Minibinder variants against bacterial serine acetyltransferase

The target is bacterial serine acetyltransferase: MPLEDGMMAKDRSQRLRRLTAAVVENYRILGGINRLGEKDLPSQQAVVTILEKLQALLFPGYHGEPVPRDADLDLLVGSRLDNLQRQLARTMERTLAFCRSQGHACRHLEPRKEGGPPADLRETSRRLSLEYLECLPRVRSLVDTDVQAAFEGDPAATNTEEIILCYPGVQATTVHRLAHPLYRMGIPLLPRIMSEWAVHDGVTIYANATILGGETVIGKGAVVGGGTWITSSVAPGQKVTSVTPGGDGGGA

The starting binder is: PDHLSKPEFRAAHREYVRLLFQTFSDNPDMTLKDANAAVARQMGLSPKISADLFRSFFDGDFPGDDDN

Modelled complex:
Amino acid sequence: MPLEDGMMAKDRSQRLRRLTAAVVENYRILGGINRLGEKDLPSQQAVVTILEKLQALLFPGYHGEPVPRDADLDLLVGSRLDNLQRQLARTMERTLAFCRSQGHACRHLEPRKEGGPPADLRETSRRLSLEYLECLPRVRSLVDTDVQAAFEGDPAATNTEEIILCYPGVQATTVHRLAHPLYRMGIPLLPRIMSEWAVHDGVTIYANATILGGETVIGKGAVVGGGTWITSSVAPGQKVTSVTPGGDGGGA
Amino acid sequence: PDHLSKPEFRAAHREYVRLLFQTFSDNPDMTLKDANAAVARQMGLSPKISADLFRSFFDGDFPGDDDN
């Protein structure tokens, strides 16, 4: 190597060693945003993967692999639901374990019977994932009406395929309908992560930051955990971001 | 009125979308068509403005905000 190239490589190596030490020290000093050695936080990617698989069930043939005309639908759907149930249960179990470790209130952490043993998070998550998936036929019926409403309400729309593939408002509505049963079931974190992902993705197309951005962006330090679209139910023009959800100016 | 300026339309769109998802949260089995009608009534929207907001929600295309 030329001496000049060797000196640049040595300089790079030395600067990276110093930067590494500084970042590691920063982790030690400012640990409040660390999750080192913890395995119980659901990843955003796991939730996104679950959303993609849910959408593939709602819109067969539109998201990824085509469905062959001669496919055994019972086998195909059964295999997809089996995989999805396992992924949901794992993600729910990690979410509940995280909430337990943080001391967050969650009804699913309570004993099923008064005076009984603490909730078995694995069995609880298995049960909750199945209960959630049982909502899918109803969700799909509603989503069908949403696609039809978009088709009827847009004179420029020529077919429903374009609506399903390209319309960010249909995507946002679909994700909301998929997240809402999780919210109603009292599943922590997951419905919020789903809704934020859909809004963030849609913002790059104009609309989705408006759906939640007015509440979420304004309330960055004041947003109520888990209740983002509940806080968007608050009267317009009032910045009630959950700092005092029941007590700001008069109580709930 | 059947016409809003660009800033008025953008403000109306933000309120419309907020109320739409509030309506879904309060009425989880409501169709999008019925939710749109309810929000239009709540906001006092003319049929033309309601249709424009509904379309802009779906396409993500704001009239007059496009640089093209």
């Amino acid at each position: 190597m030329p001496l000049e190239d060797g000196m640049m490589a040595k300089d790079r190596s030395q600067r990276l060693r110093r930067l590494t030490a500084a970042v590691v020290e920063n982790y030690r000093i400012l640990g409040g945003i660390n999750r080192l050695g913890e395995k119980d936080l659901p990843s955003q990617q796991a939730v996104v993967t679950i959303l993609e698989k849910l959408q593939a069930l709602l819109f067969p043939g539109y998201h990824g692999e085509p469905v062959p005309r001669d496919a055994d639908l019972d086998l195909l759907v059964g295999s997809r639901l089996d995989n999805l149930q396992r992924q949901l249960a794992r993600t729910m179990e990690r979410t509940l374990a995280f909430c337990r470790s943080q001391g967050h209130a969650c009804r699913h952490l309570e004993p099923r019977k008064e005076g009984g043993p603490p909730a078995d998070l694995r069995e609880t998550s298995r049960r909750l994932s199945l209960e959630y998936l049982e909502c899918l036929p109803r969700v799909r019926s509603l989503v069908d009406t949403d696609v039809q409403a978009a088709f009827e309400g847009d004179p420029a729309a020529t077919n429903t395929e374009e609506i399903i593939l390209c319309y960010p408002g249909v995507q946002a509505t679909t994700v909301h309908r998929l997240a809402h049963p999780l919210y109603r079931m009292g599943i922590p974190l997951l419905p919020r992560i789903m809704s934020e992902w859909a809004v963030h993705d849609g913002v790059t197309i104009y609309a989705n930051a408006t759906i939640l951005g007015g509440e979420t962006v304004i309330g960055k330090g004041a947003v109520v955990g888990g209740g983002t679209w509940i806080t968007s139910s608050v009267a317009p023009g009032q910045k009630v971001t959950s700092v005092t959800p029941g007590g700001d100016g008069g109580g709930a | 009125p059947d016409h809003l300026s660009k800033p008025e339309f953008r403000a109306a769109h933000r309120e419309y979308v907020r109320l739409l998802f509030q309506t879904f949260s309060d009425n989880p089995d409501m169709t999008l068509k019925d939710a749109n009608a309810a929000v239009a009534r709540q906001m006092g929207l003319s049929p033309k403005i309601s249709a424009d907001l509904f379309r802009s929600f779906f396409d993500g295309d704001f009239p007059g905000d496009d640089d093209n």

All structures and binding effects here are computed estimates, and none has been tested experimentally.

The first mutant changes binder arginine 18 to methionine, which seems to do nothing for predicted binding. Arg18, in helix 1, only grazes target Glu215, and methionine finds no lasting partner, so little is lost or gained. The starting design remains the running best.

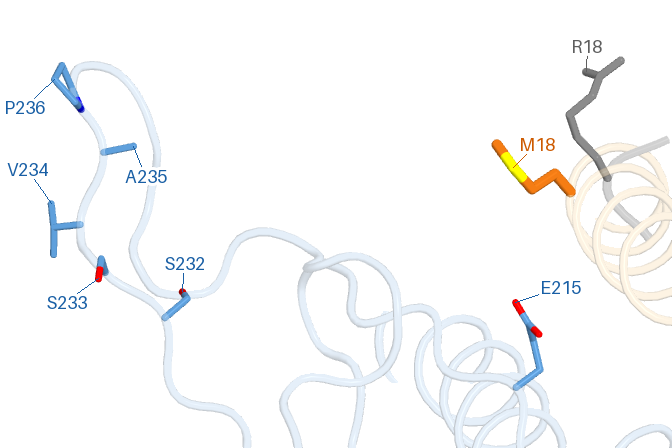
Arginine 18 to methionine near target Glu215, with the old side chain in gray, the new one in orange and target residues in blue. Here and below, any dashes link polar atoms that lie close in one sampled model; the description keeps to bonds found in a majority of the models.

After phenylalanine 24 to aspartate and phenylalanine 57 to histidine, the modeled interface is plausibly less stable. Phe24 in helix 1 lies against target Thr173, His176 and Arg177, and Phe57 in helix 3 covers target Gly169. The mutant cannot be placed reliably, so its contacts are unknown. More polar side chains may suit these surfaces poorly, but neither edit can be singled out, and both are dropped.

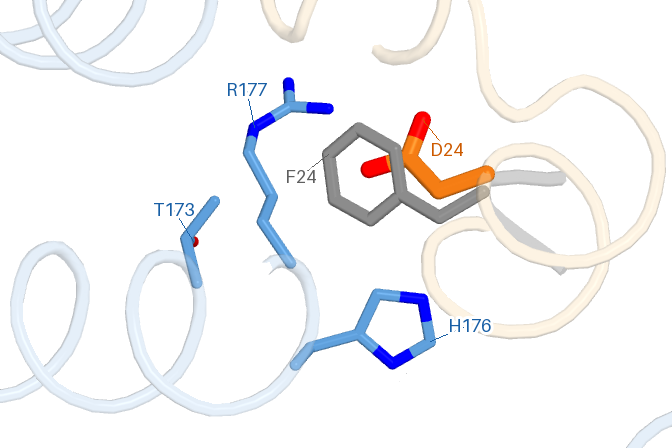
Phenylalanine 24 to aspartate, overlaid on the earlier pose beside target Thr173, His176 and Arg177.

With phenylalanine 58 to leucine, affinity is predicted to increase greatly. In helix 3, Phe58 touches target Ala150, Tyr167, Gly169 and Val170. Leucine keeps the packing against Ala150 and Tyr167 and the main-chain hydrogen bond with Gly169. It adds no contact that would explain the gain, though a smaller, branched side chain may fit more comfortably. This becomes the running best.

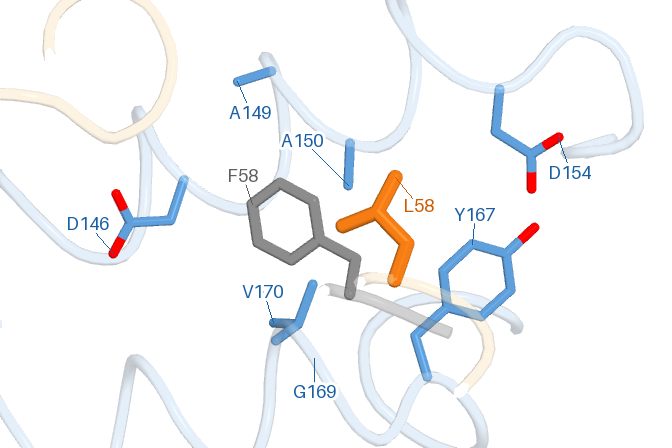
Phenylalanine 58 to leucine among target Ala150, Tyr167, Gly169 and Val170.

Changing phenylalanine 24 to leucine and serine 25 to histidine, both in helix 1, seems to help predicted binding. Leu24 only brushes the target residues that the ring rested on. Ser25 had only glancing contacts, whereas His25 settles against target His180, Tyr183, Thr210 and Ile211. Its side chain hydrogen bonds to the Thr210 backbone, and its own backbone to His180. The binder shifts, and its Leu32 leaves target Ala149. The added contact at 25 is a likely explanation, although the edits are not separated. Both are carried forward.

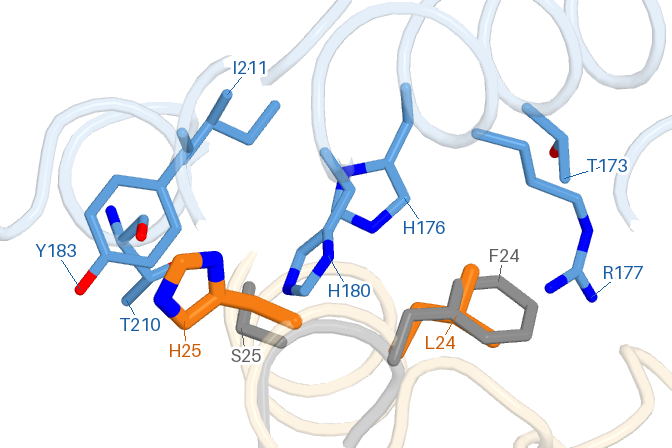
Serine 25 to histidine and phenylalanine 24 to leucine, with target His176, His180, Tyr183 and Thr210.

The modeled interface after histidine 13 to tyrosine and leucine 32 to asparagine is plausibly far less stable. Either ring at 13, in helix 1, rests on target Tyr206. In helix 2, Asn32 still touches target Asp146 but lacks the hydrogen bond that the Leu32 backbone made to it. The binder also moves, taking its Phe54 off target Gly153. These losses may explain the drop, and neither edit is kept.

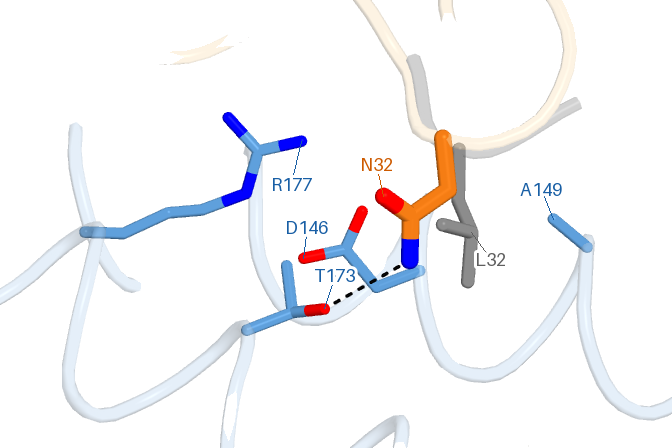
Leucine 32 to asparagine beside target Asp146, Ala149 and Thr173.

With phenylalanine 62 to methionine, predicted affinity will probably stay put. This loop position goes from having no persistent contact to skimming target Ile205 as the pose adjusts. That seems too slight a touch to matter, and the running best is unchanged.

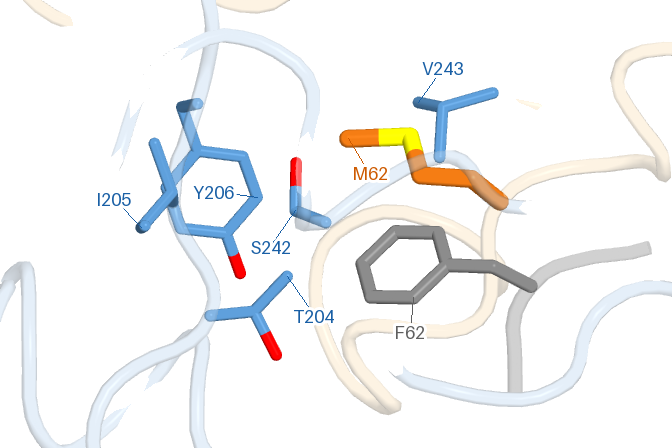
Phenylalanine 62 to methionine near target Ile205 and Tyr206.

The arginine 18 to tyrosine change seems to make no difference to computed binding. The binder repositions, trading a faint contact with target Tyr206 for one with Thr210. As with methionine, the result suggests a position on the fringe of the interface. Arg18 stays.

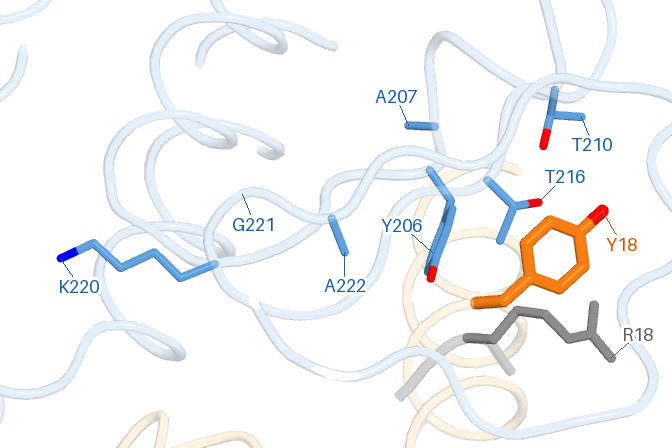
Arginine 18 to tyrosine near target Tyr206 and Thr210.

After aspartate 59 to threonine, the modeled interface is plausibly more stable. Asp59 in helix 3 puts a negative charge close to target Asp154. Neutral threonine removes that likely repulsion and leans on target Tyr167. As the binder resettles, its Phe57 gains a main-chain hydrogen bond with target Gly169, and its Leu58 reaches target Gly153. This mutant is the new running best.

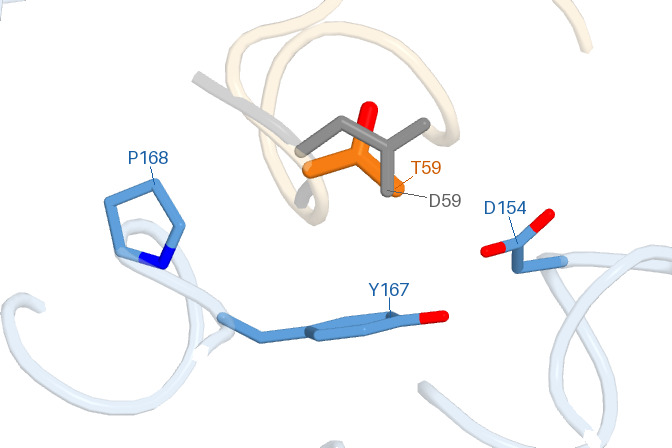
Aspartate 59 to threonine with target Asp154, Tyr167 and Pro168.

With arginine 14 to glycine and phenylalanine 54 to tyrosine, affinity is expected to decrease. Glycine gives up a light touch on target Asn208 and may loosen helix 1. In helix 3, Tyr54 stays against target Gly153 but replaces packing on Ala149 with a hydrogen bond to that residue's backbone. Either edit could be responsible, and both are set aside.

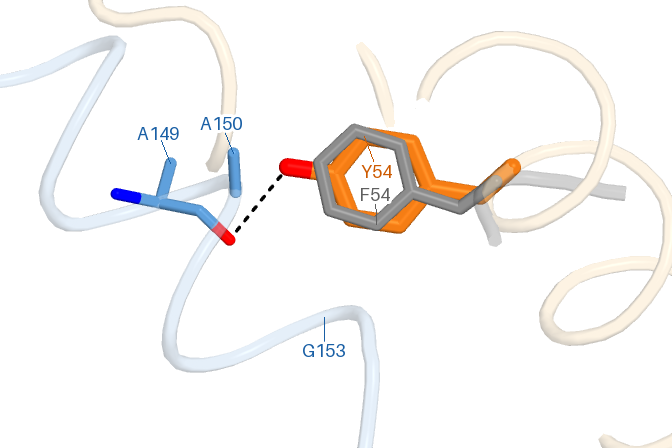
Phenylalanine 54 to tyrosine beside target Ala149, Ala150 and Gly153.

Changing histidine 25 to phenylalanine seems to leave predicted binding as it is. In the running best, His25 contacts target His180, Tyr183, Gly213 and Gly214, and hydrogen bonds to the Leu212 backbone. Phenylalanine cannot make that bond, but it lies against target His176, His180, Tyr183, Leu212 and Gly213 and keeps the backbone bond to His180. Filling the space with a ring may matter more than polarity. His25 is retained.

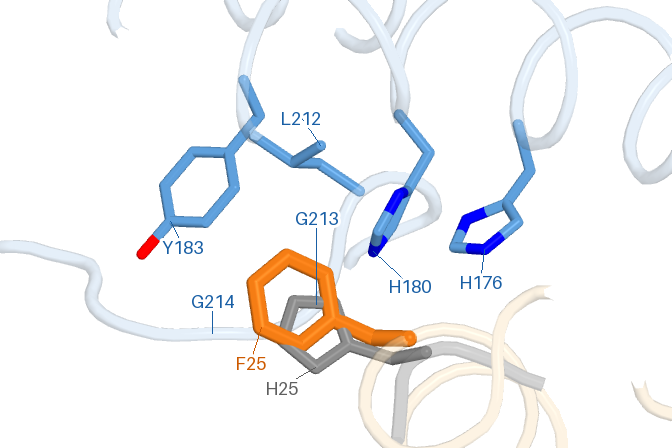
Histidine 25 to phenylalanine among target His176, His180, Tyr183 and Leu212.

The modeled interface after arginine 14 to glutamine is plausibly as stable as before. Both side chains just reach target Asn208, and glutamine also grazes Val223, so the positive charge appears dispensable. The edit is not taken up.

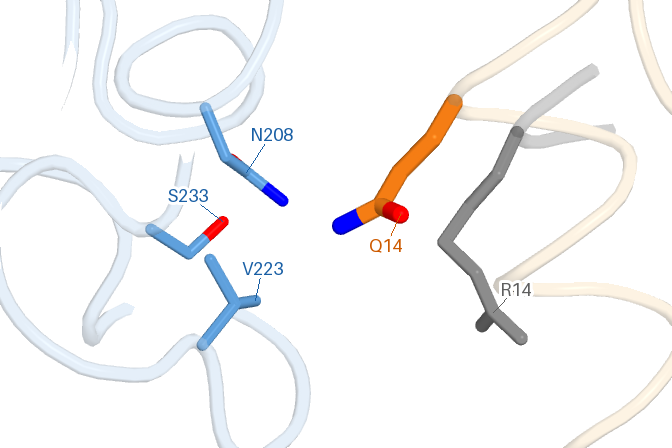
Arginine 14 to glutamine near target Asn208 and Val223.

With arginine 55 to phenylalanine and leucine 58 to alanine, both in helix 3, predicted affinity will probably decrease. Phe55 still touches target Asp154 but cannot replace arginine's salt bridge. Ala58 keeps the main-chain bond with target Gly169 while losing leucine's packing on Ala150, Gly153 and Tyr167. A shift brings binder Phe54 onto target Ala150, apparently without making up for these losses. Neither edit is kept.

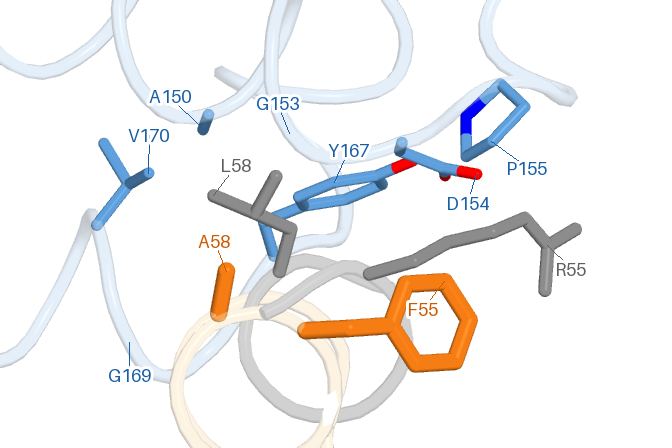
Leucine 58 to alanine and arginine 55 to phenylalanine, with target Ala150, Asp154 and Tyr167.

The phenylalanine 21 to asparagine change seems to hurt predicted binding badly. From helix 1, Phe21 nestles among target Ala172, Thr173, His176 and Ile211. The smaller, polar asparagine merely brushes target Val203 in an altered pose, suggesting that the ring acts as an anchor. Phe21 stays.

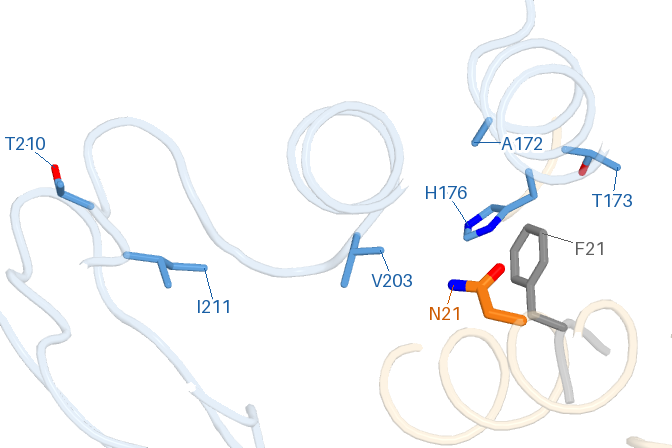
Phenylalanine 21 to asparagine with target Ala172, Thr173, His176, Val203 and Ile211.

After glutamine 22 to arginine and leucine 32 to asparagine, the computed interface is plausibly less stable. Gln22 in helix 1 hydrogen bonds to the backbone of target Gly214, while arginine holds on to nothing. Asn32 again loses the backbone bond to target Asp146, along with leucine's contact with Thr173, and binder Leu58 comes off target Gly153. Asn32 is suspect in both mutants that carry it, though it is alone in neither. The running best stands.

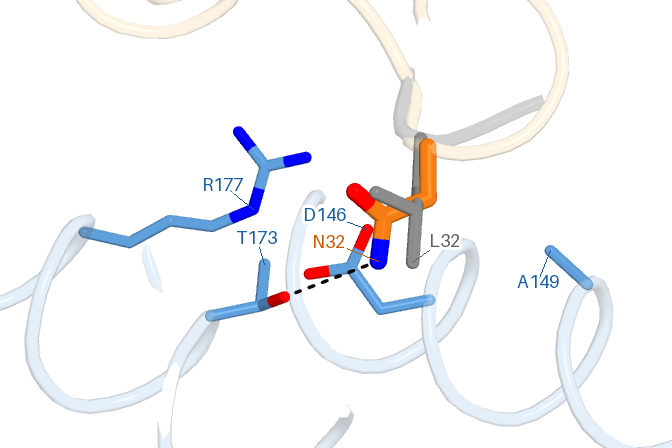
Leucine 32 to asparagine near target Asp146, Thr173 and Arg177.

With phenylalanine 57 to leucine and leucine 58 to tyrosine, affinity is predicted to fall sharply. Both original residues make main-chain hydrogen bonds with target Gly169, and Phe57 also engages target Tyr206. The mutant has no trustworthy placement, so contacts cannot settle the cause. Crowding by tyrosine would fit the earlier preference for leucine over phenylalanine at 58, but losing the ring at 57 could also matter. Both edits are dropped.

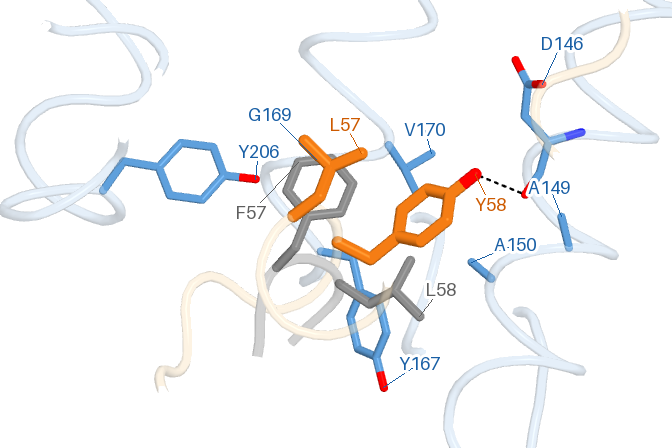
Leucine 58 to tyrosine and phenylalanine 57 to leucine, with target Ala150, Tyr167, Gly169 and Tyr206.

Changing phenylalanine 21 to serine seems to do great harm to predicted binding. Serine makes no lasting contact with the patch around target Thr173 and Ile211. The binder shifts, and helix 3 loses both the Phe57 bond with target Gly169 and the Leu58 contact with target Gly153. Like asparagine, serine is probably too small and polar to hold the binder in place, and it is not kept.

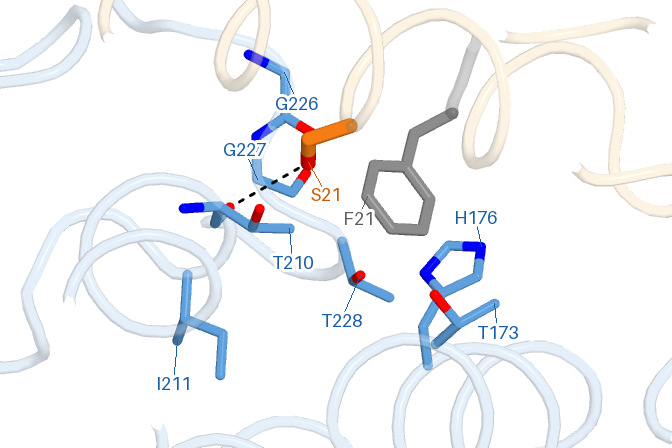
Phenylalanine 21 to serine near target Thr173, His176 and Ile211.

The modeled interface after aspartate 29 to glutamate is plausibly just as stable. Either acid in this loop forms a salt bridge with target Arg138, so the extra length seems to be tolerated. Asp29 remains.

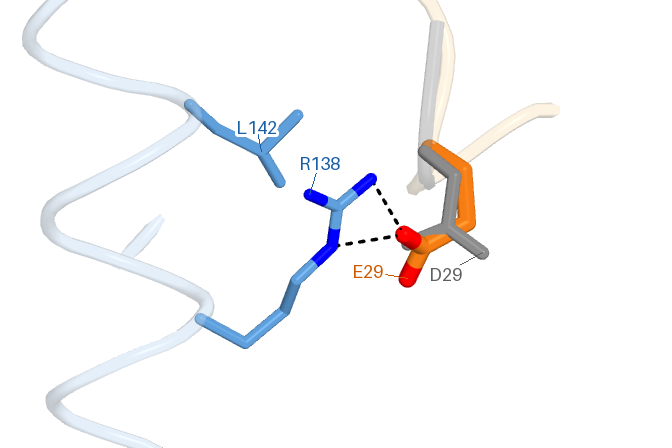
Aspartate 29 to glutamate beside target Arg138 and Leu142.

With histidine 13 to tyrosine alone, affinity is expected to stay put. His13 rests on target Ile205, whereas tyrosine only skims Ala207, so that packing seems to count for little. This also points toward Asn32 as the trouble in the earlier pairing, although the background has since changed. The edit is not carried forward.

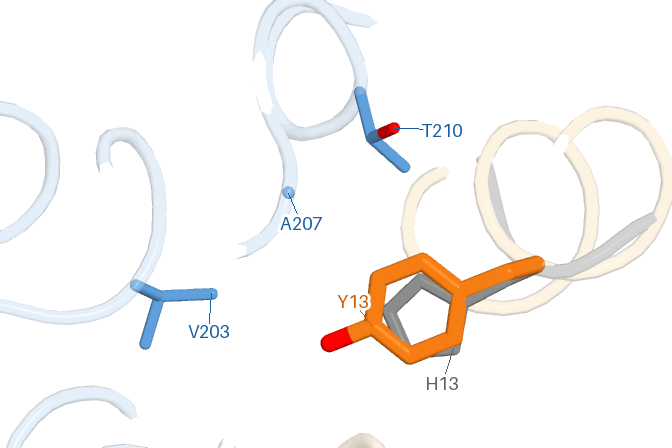
Histidine 13 to tyrosine, with the old binder overlaid on the new pose near target Val203, Ala207 and Thr210.

The best design overall combines phenylalanine 24 to leucine, serine 25 to histidine, phenylalanine 58 to leucine and aspartate 59 to threonine. It is predicted to bind far better than the start, and its interface is modeled with confidence.

Its sequence is: PDHLSKPEFRAAHREYVRLLFQTLHDNPDMTLKDANAAVARQMGLSPKISADLFRSFLTGDFPGDDDN

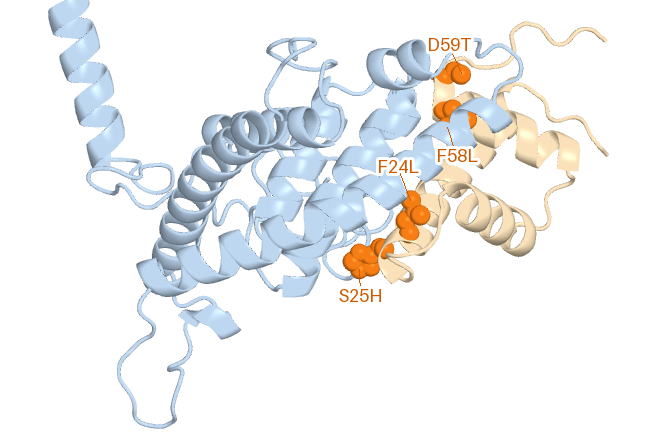
The final complex, with the target in pale blue, the binder in pale orange and side chains that differ from the start as orange spheres.

In binder helix 1, the predictions favor a large hydrophobic side chain at 21, with phenylalanine set against target Ala172, Thr173, His176 and Ile211. Small polar residues there are very costly. A ring at 25, either histidine or phenylalanine, suits target His180 and Tyr183, at least alongside binder Leu24.

In helix 3, they favor leucine at 58 against target Ala150 and Tyr167. Phenylalanine is much poorer, and alanine and tyrosine both fare worse in paired edits. Near target Asp154, they favor neutral threonine at 59 over a negative charge.

Paired edits give weaker support for keeping binder Gln22, Leu32, Phe54, Arg55 and Phe57, and for preserving the backbone hydrogen bonds to target Asp146 and Gly169. Either acid at 29 serves target Arg138, while binder positions 13, 14, 18 and 62 accept the single edits tried with no predicted gain.